The target is a DUF309 domain-containing protein from Sagittula.

Target sequence: MSFVPYVPGRTPRPPDGAYDALKEVSVPLQACGAWHAGLRFYRDGAFWEAHEVWEAVWMAAPEKSAEKLMVQGVIQLANARLKRRMGRDAAADRLEEIAADLMREAWARGGEAVMGVMPSDSSICEL

Starting binder sequence: YKRQVLELVYKFEEEDDEEIAKEIKRLIKENPEEIKKELGEEEGKKFIKRIIFRVDNWSPESQ

Predicted starting complex, target first:
């Protein structure tokens, strides 16, 4: 059976520790495996898996950094996409707004490219 | 404690019930030393921080 993205309440829960090997974090955070694994999951529609590995990146990001804000922002985009798959459109809309605010603040602090994410990067910022 | 918290987190993500979120936070806040004893000091701290982050992001209006 091929990989099936997890959707809470609609698909089976993932096996314990299934993604632990992908949670490799190193500096610079933009280059670490967990960051890129999350991007790959997100682009493949595996939104729960994306936020799972991205939490490891968030835990490692310096407090108050633009990077920490951006990582939280993309986590919230993944959460929003997941809420939409669960049929919770109002919650999805709210999380998209929160993500946009986080990403906007990240760019205000860190410039036009934070974690390699630019304001014109439609693959991440489809709000 | 770890397993109990994780089970509630999965249930919270499935049901979006604010009372489940409150129970998760209560368990973590009332039993931090038990969690640290089970996982070790550093891993326990990381677990607590990650769970709070997960719950807060999933339902931003949760306390």

Every structure here is predicted, and every binding outcome is computed from those structures rather than measured.

## Design 1

Phe53, in the binder's fourth helix, packs against the target's Glu55, Trp58, Gln72 and Ile75. Could Phe53Trp cost the binder some of its grip?

No, the predicted grip stays about as before, and the starting binder remains the current lead. Tryptophan touches the same four residues, suggesting that the site has room for a larger aromatic ring but gains little from it.

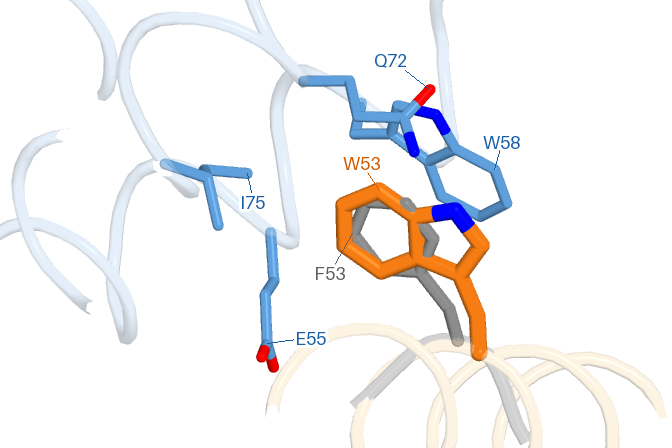
Phe53Trp with the target's Glu55, Trp58, Gln72 and Ile75, showing the old side chain in gray, the new in orange and target residues in blue. In every panel, a dashed line is a polar contact in that particular model; some don't hold up in repeat predictions, and the text doesn't count them.

## Design 2

Glu15, in the binder's first helix, only grazes the target's Arg88. Would Glu15Tyr disrupt binding?

No, modelled binding looks undisturbed, and the current lead stays. Tyrosine also just brushes Arg88, so the position seems peripheral to the interface.

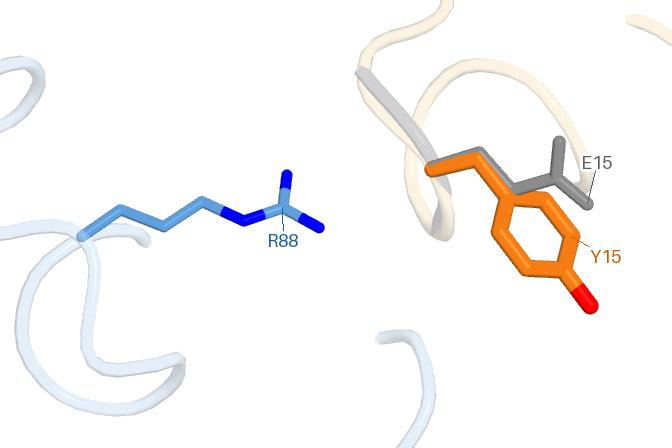
Glu15Tyr beside the target's Arg88.

## Design 3

The binder's Glu14, in the first helix, lies against the target's Pro8 and Gly9, forms a salt bridge with Arg13 and makes a backbone hydrogen bond to Arg88. How does the Glu14Ile variant compare with the current lead?

It is predicted to bind about as well and is not adopted. Isoleucine gives up the salt bridge but keeps the packing and the backbone bond, so the charge appears dispensable here.

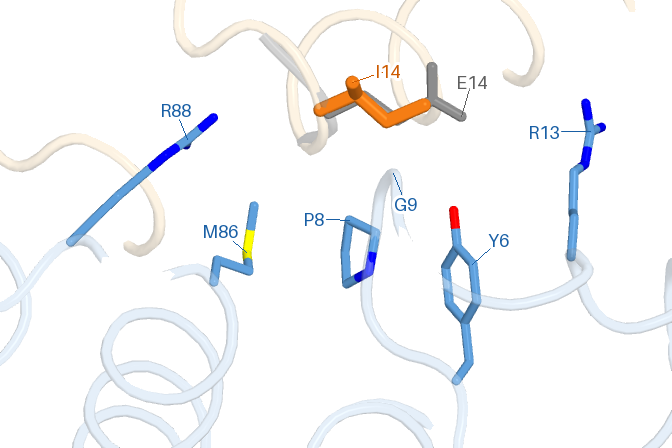
Glu14Ile near the target's Pro8, Gly9, Arg13 and Arg88.

## Design 4

Glu14Gln and Phe53Leu revisit two of these sites, while Asn57Lys replaces a fourth-helix residue that hydrogen-bonds to the target's Gln72 and, through the backbone, Gln76. True or false: the binder no longer binds as well as the current lead?

True, predicted binding is far weaker, and the mutations are dropped. Gln14 trades the salt bridge for hydrogen bonds to the target's Tyr6 and Gly9 backbone. Leu53 misses Ile75, and Lys57 rests on Gln76 without either hydrogen bond. The fourth-helix losses are plausible causes, but no mutation is isolated.

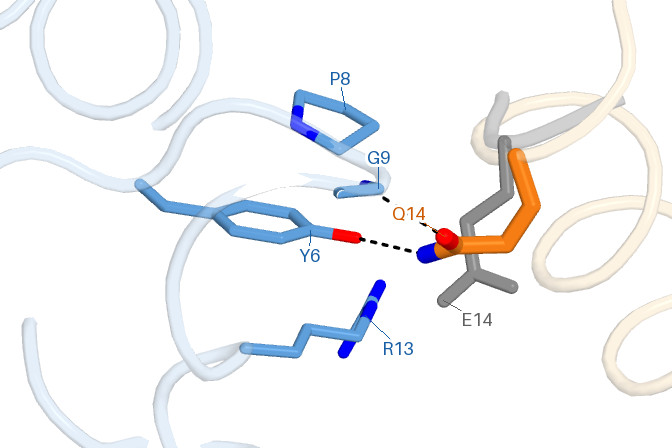
Glu14Gln with the target's Tyr6, Pro8, Gly9 and Arg13.

## Design 5

The binder's Asp16, in the loop after the first helix, forms salt bridges with the target's Lys83 and Arg88. Is Asp16Leu an improvement?

No, it is computed to be on par, so the current lead stands. Leucine loses both bridges and leans on Lys83. That packing may compensate, as may a new salt bridge between the binder's Glu13 and the target's Arg13, although the binder's Glu7 loses its own bridge there.

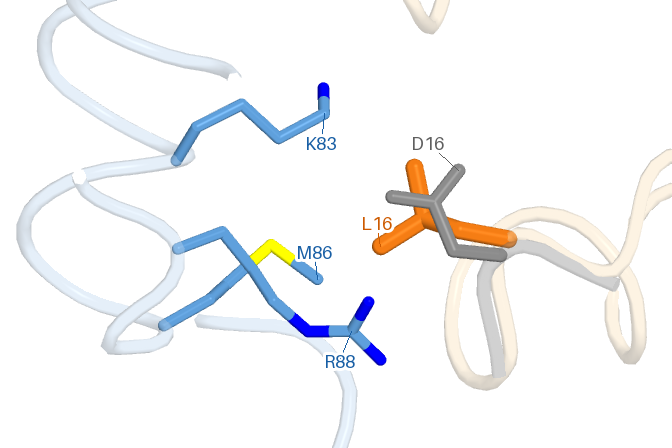
Asp16Leu with the target's Lys83, Met86 and Arg88.

## Design 6

Lys2Tyr and Leu6Lys alter first-helix residues with no steady target contact. Arg54Tyr replaces a fourth-helix residue that touches the target's His51 and forms salt bridges with Glu52 and Glu55. Do these mutations help or harm binding?

They help in the prediction, and all three enter the current lead. Lys6 forms a salt bridge with the target's Asp16, despite sitting near the like-charged Arg13, and Tyr2 grazes that same aspartate. Tyr54 loses the salt bridges but packs on the target's His51 and Glu55 and hydrogen-bonds to Trp48. Extending the interface to the target's Asp16 may contribute, though the credit cannot be divided.

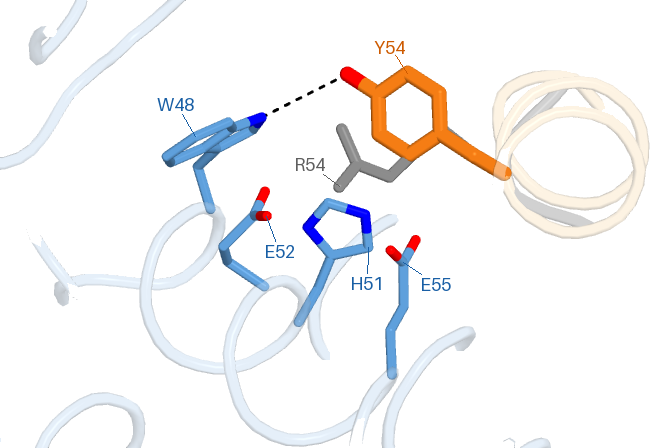
Arg54Tyr with the target's Trp48, His51, Glu52 and Glu55.

## Design 7

The binder's Phe53 still sits against the target's Glu55, Trp58, Gln72 and Ile75. Could Phe53Ile loosen the grip?

Yes, the modelled grip loosens greatly, and phenylalanine stays. Isoleucine touches only the target's Trp58 and Met59, and the binder's nearby Lys46 and Lys49 also lose contacts. This mutation comes alone, so the lesson is clearer: greasiness is not enough, and the site probably needs the reach and flat face of a large ring.

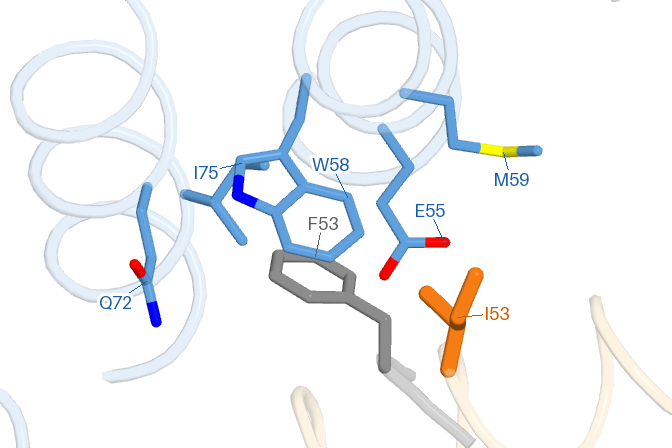
Phe53Ile with the target's Glu55, Trp58, Met59, Gln72 and Ile75.

## Design 8

In the binder's fourth helix, Lys46 touches the target's Met59, while Trp58 packs against the target's Pro8, Trp48, Leu82 and Met86 and makes a backbone hydrogen bond to Lys83. Would Lys46Phe with Trp58Glu disrupt binding?

Yes, predicted binding is severely disrupted, and neither is kept. Phe46 still touches Met59. Glu58 keeps the backbone bond and adds a salt bridge to Lys83, but all the tryptophan's packing disappears. Leaving this hydrophobic patch uncovered is the likelier cause.

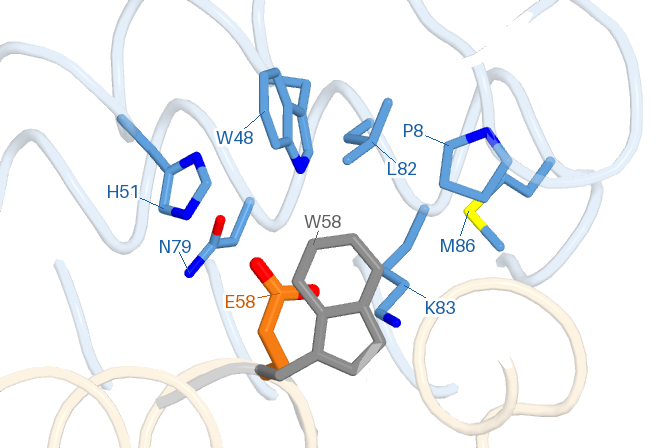
Trp58Glu with target residues including Pro8, Trp48, Leu82, Lys83 and Met86.

## Design 9

Glu13Gln changes a first-helix residue that contacts the target's Tyr6, Pro8 and Arg13. Arg50Asn changes a fourth-helix residue that skims the target's Glu52, Glu55 and Met59, and Trp58Thr replaces the ring on the hydrophobic patch. How does this variant compare with the current lead?

It is expected to bind far more weakly and is set aside. The prediction cannot place the binder reliably, so there are no new contacts to interpret. Threonine may be too small for the patch, but the other mutations could also matter.

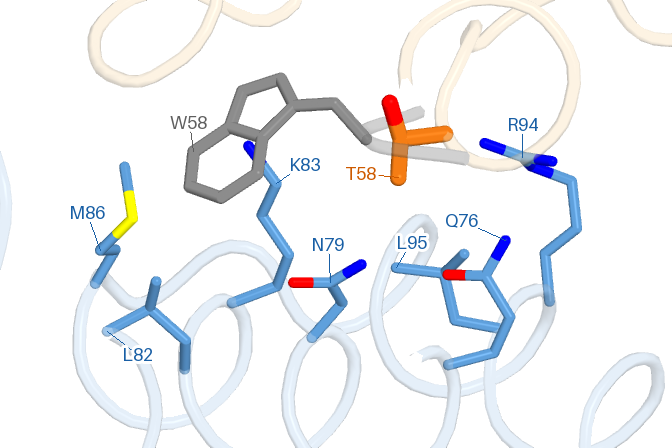
Trp58Thr with target residues including Asn79, Leu82, Lys83 and Met86.

## Design 10

Lys6Phe replaces the binder's salt-bridge partner for the target's Asp16, and Trp58Phe puts a smaller ring where tryptophan touches the target's Pro8, Trp48, Leu82 and Met86. True or false: this binder falls short of the current lead?

True, its computed binding is much poorer, and the pair is discarded. Phe6 finds no lasting contact. Phe58 packs on the target's Lys83 and Met86 but misses Pro8, Trp48 and Leu82. Either the lost bridge or the reduced coverage could be responsible.

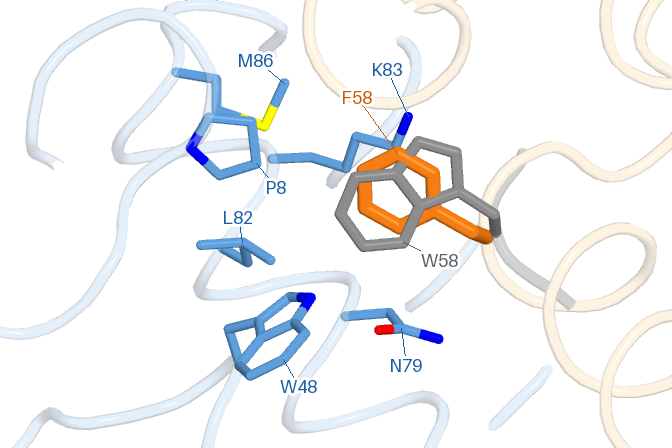
Trp58Phe with target residues including Pro8, Trp48, Leu82, Lys83 and Met86.

## Design 11

Val5, in the binder's first helix, has no steady contact with the target. Is Val5Ile an improvement on the current lead?

Yes, it is a predicted improvement and is carried forward. Isoleucine makes no steady contact either, so the contacts do not explain the gain. An effect on the binder's own packing is possible.

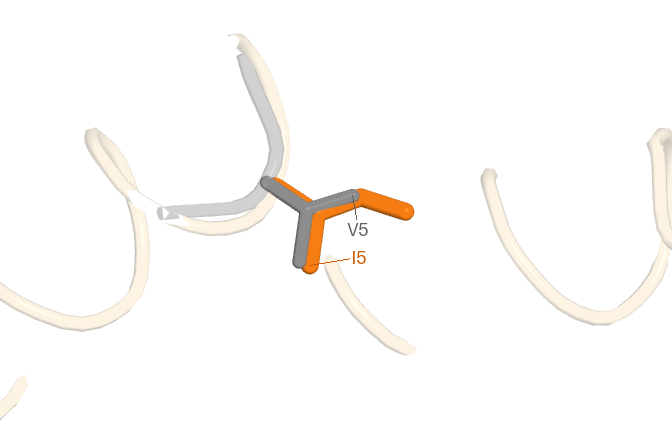
Val5Ile, with no target residue close enough to be drawn.

## Design 12

Glu13Asp shortens the binder's contact with the target's Tyr6, Pro8 and Arg13, and Glu14Gln alters its neighbor on Pro8 and Gly9. Asn57Tyr replaces a residue now hydrogen-bonded to the target's Gln72 and Gln76, with backbone bonds to Gln76 and Asn79. Does the combination help or harm?

It greatly harms predicted binding and is not retained. No trustworthy bound arrangement emerges. A bulky tyrosine may not fit asparagine's polar network, but the cause is unresolved.

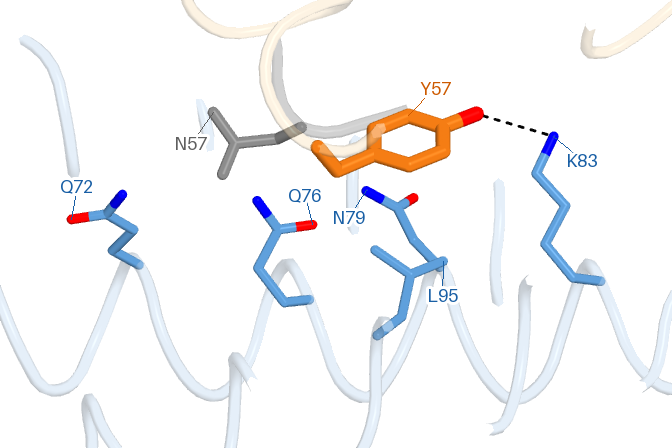
Asn57Tyr with target residues including Gln72, Gln76 and Asn79.

## Design 13

Glu14Gln and Phe53Leu return, at the binder's contacts with the target's Pro8 and Gly9 and with Glu55, Trp58, Gln72 and Ile75. Pro60Leu joins them, replacing a loop residue that rests on the target's Ala91, Arg94 and Leu95. Could these cost the binder some grip?

Yes, the predicted grip is far looser, and the current lead is unchanged. Gln14 again hydrogen-bonds to the target's Tyr6 and Gly9 backbone, while Leu60 loses Arg94 and Leu53 loses Gln72 and Ile75. Removing the ring at 53 is a likely contributor, given the result with isoleucine.

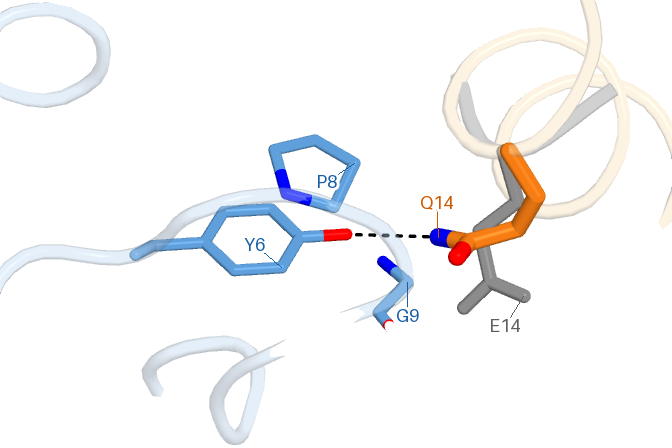
Glu14Gln with the target's Tyr6, Pro8 and Gly9.

## Design 14

Glu15Asp shortens the binder residue that grazes the target's Arg88. Tyr54Arg restores the original residue where tyrosine hydrogen-bonds to the target's Trp48 and packs on His51 and Glu55. Would this pair disrupt binding?

No, it enhances modelled binding and becomes the current lead. Asp15 still only brushes Arg88. Arg54 keeps the packing, hydrogen-bonds to His51 and regains salt bridges with Glu52 and Glu55. Elsewhere, the binder's Tyr2 now hydrogen-bonds to the target's Asp16. A positive charge beside two glutamates is a plausible explanation, though Asp15 may contribute. The result also hints that design 6 owed its gain to the first-helix mutations.

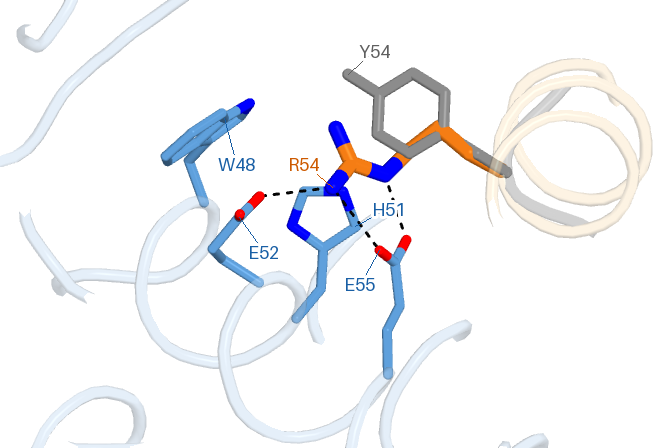
Tyr54Arg with the target's Trp48, His51, Glu52 and Glu55.

## Design 15

Tyr2Phe removes the hydroxyl from a binder residue that packs on and hydrogen-bonds to the target's Asp16. Glu14Asp shortens the side chain contacting the target's Pro8, Gly9 and Arg13. How does this variant compare with the current lead?

It is predicted to bind much more weakly, so neither mutation stays. Phe2 loses steady contact. Asp14 keeps the salt bridge and hydrogen-bonds to the Gly9 backbone, but no longer packs on Pro8 or Gly9. Since isoleucine keeps that packing and is tolerated, shape may matter more than charge at 14, although losing the tyrosine could equally explain the drop.

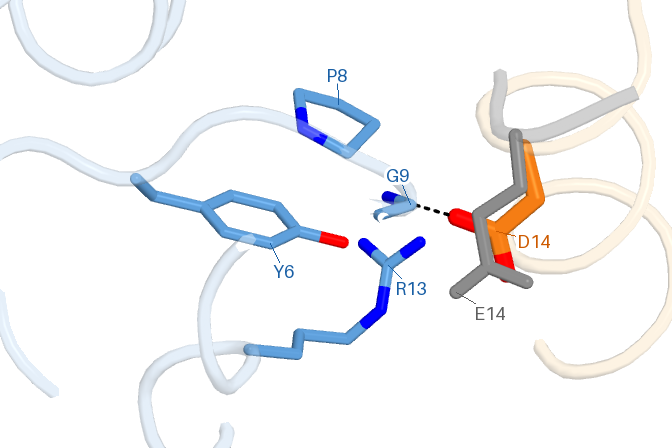
Glu14Asp with the target's Tyr6, Pro8, Gly9 and Arg13.

## Design 16

Glu14Leu changes the binder's contact with the target's Pro8, Gly9 and Arg13. Phe53His changes the ring against Glu55, Trp58, Gln72 and Ile75, and Arg54Asn replaces the partner of His51, Glu52 and Glu55. True or false: this binder does less well than the current lead?

True, computed binding falls sharply, and the mutations are dropped. Leu14 keeps Pro8 but loses Gly9 and Arg13. His53 touches only the target's Trp58, and Asn54 hydrogen-bonds to His51 and Glu55 without salt bridges. Histidine is probably too small and polar for its site, but all three may contribute.

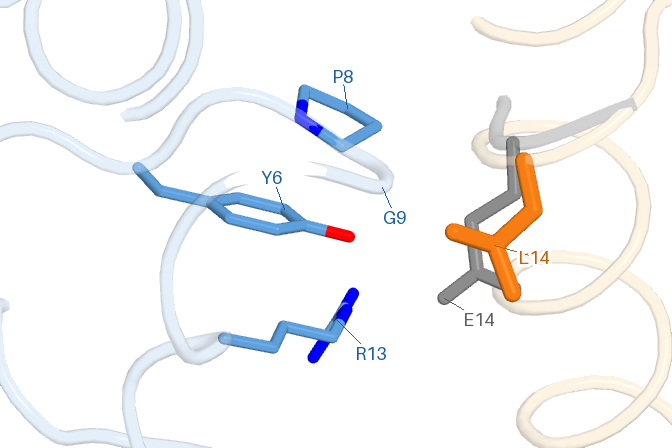
Glu14Leu with the target's Tyr6, Pro8, Gly9 and Arg13.

## What the predictions favor

Design 14 is the best overall and is predicted to bind far better than the starting binder. It carries Lys2Tyr, Val5Ile, Leu6Lys and Glu15Asp.

Final binder sequence: YYRQIKELVYKFEEDDDEEIAKEIKRLIKENPEEIKKELGEEEGKKFIKRIIFRVDNWSPESQ

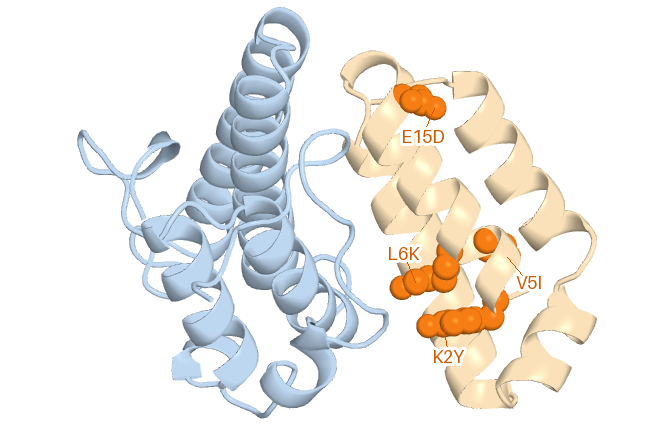
The final complex, with the target in pale blue, the binder in pale orange and side chains that differ from the start as orange spheres.

The predictions favor two large aromatic anchors on the binder's fourth helix. Position 53 takes phenylalanine or tryptophan, reaching the target's Trp58, Gln72 and Ile75. Position 58 favors tryptophan against the target's Leu82 and Met86, though its replacements all come with other mutations. Between them, the models favor arginine at 54, facing the target's Glu52 and Glu55, and asparagine at 57, bonding to Gln72 and Gln76.

On the first helix, they favor Tyr2 and Lys6 as partners for the target's Asp16, and a residue at 14 that covers Pro8 and Gly9, as glutamate and isoleucine do. Ile5 helps for reasons the contacts do not reveal. The binder's charges at 14 and 16 each appear dispensable.

Above all, the predictions argue against shrinking either aromatic anchor, even to another hydrophobic residue. More tentatively, they discourage longer or bulkier side chains at 57 and combinations that strip the contacts from positions 2 or 6.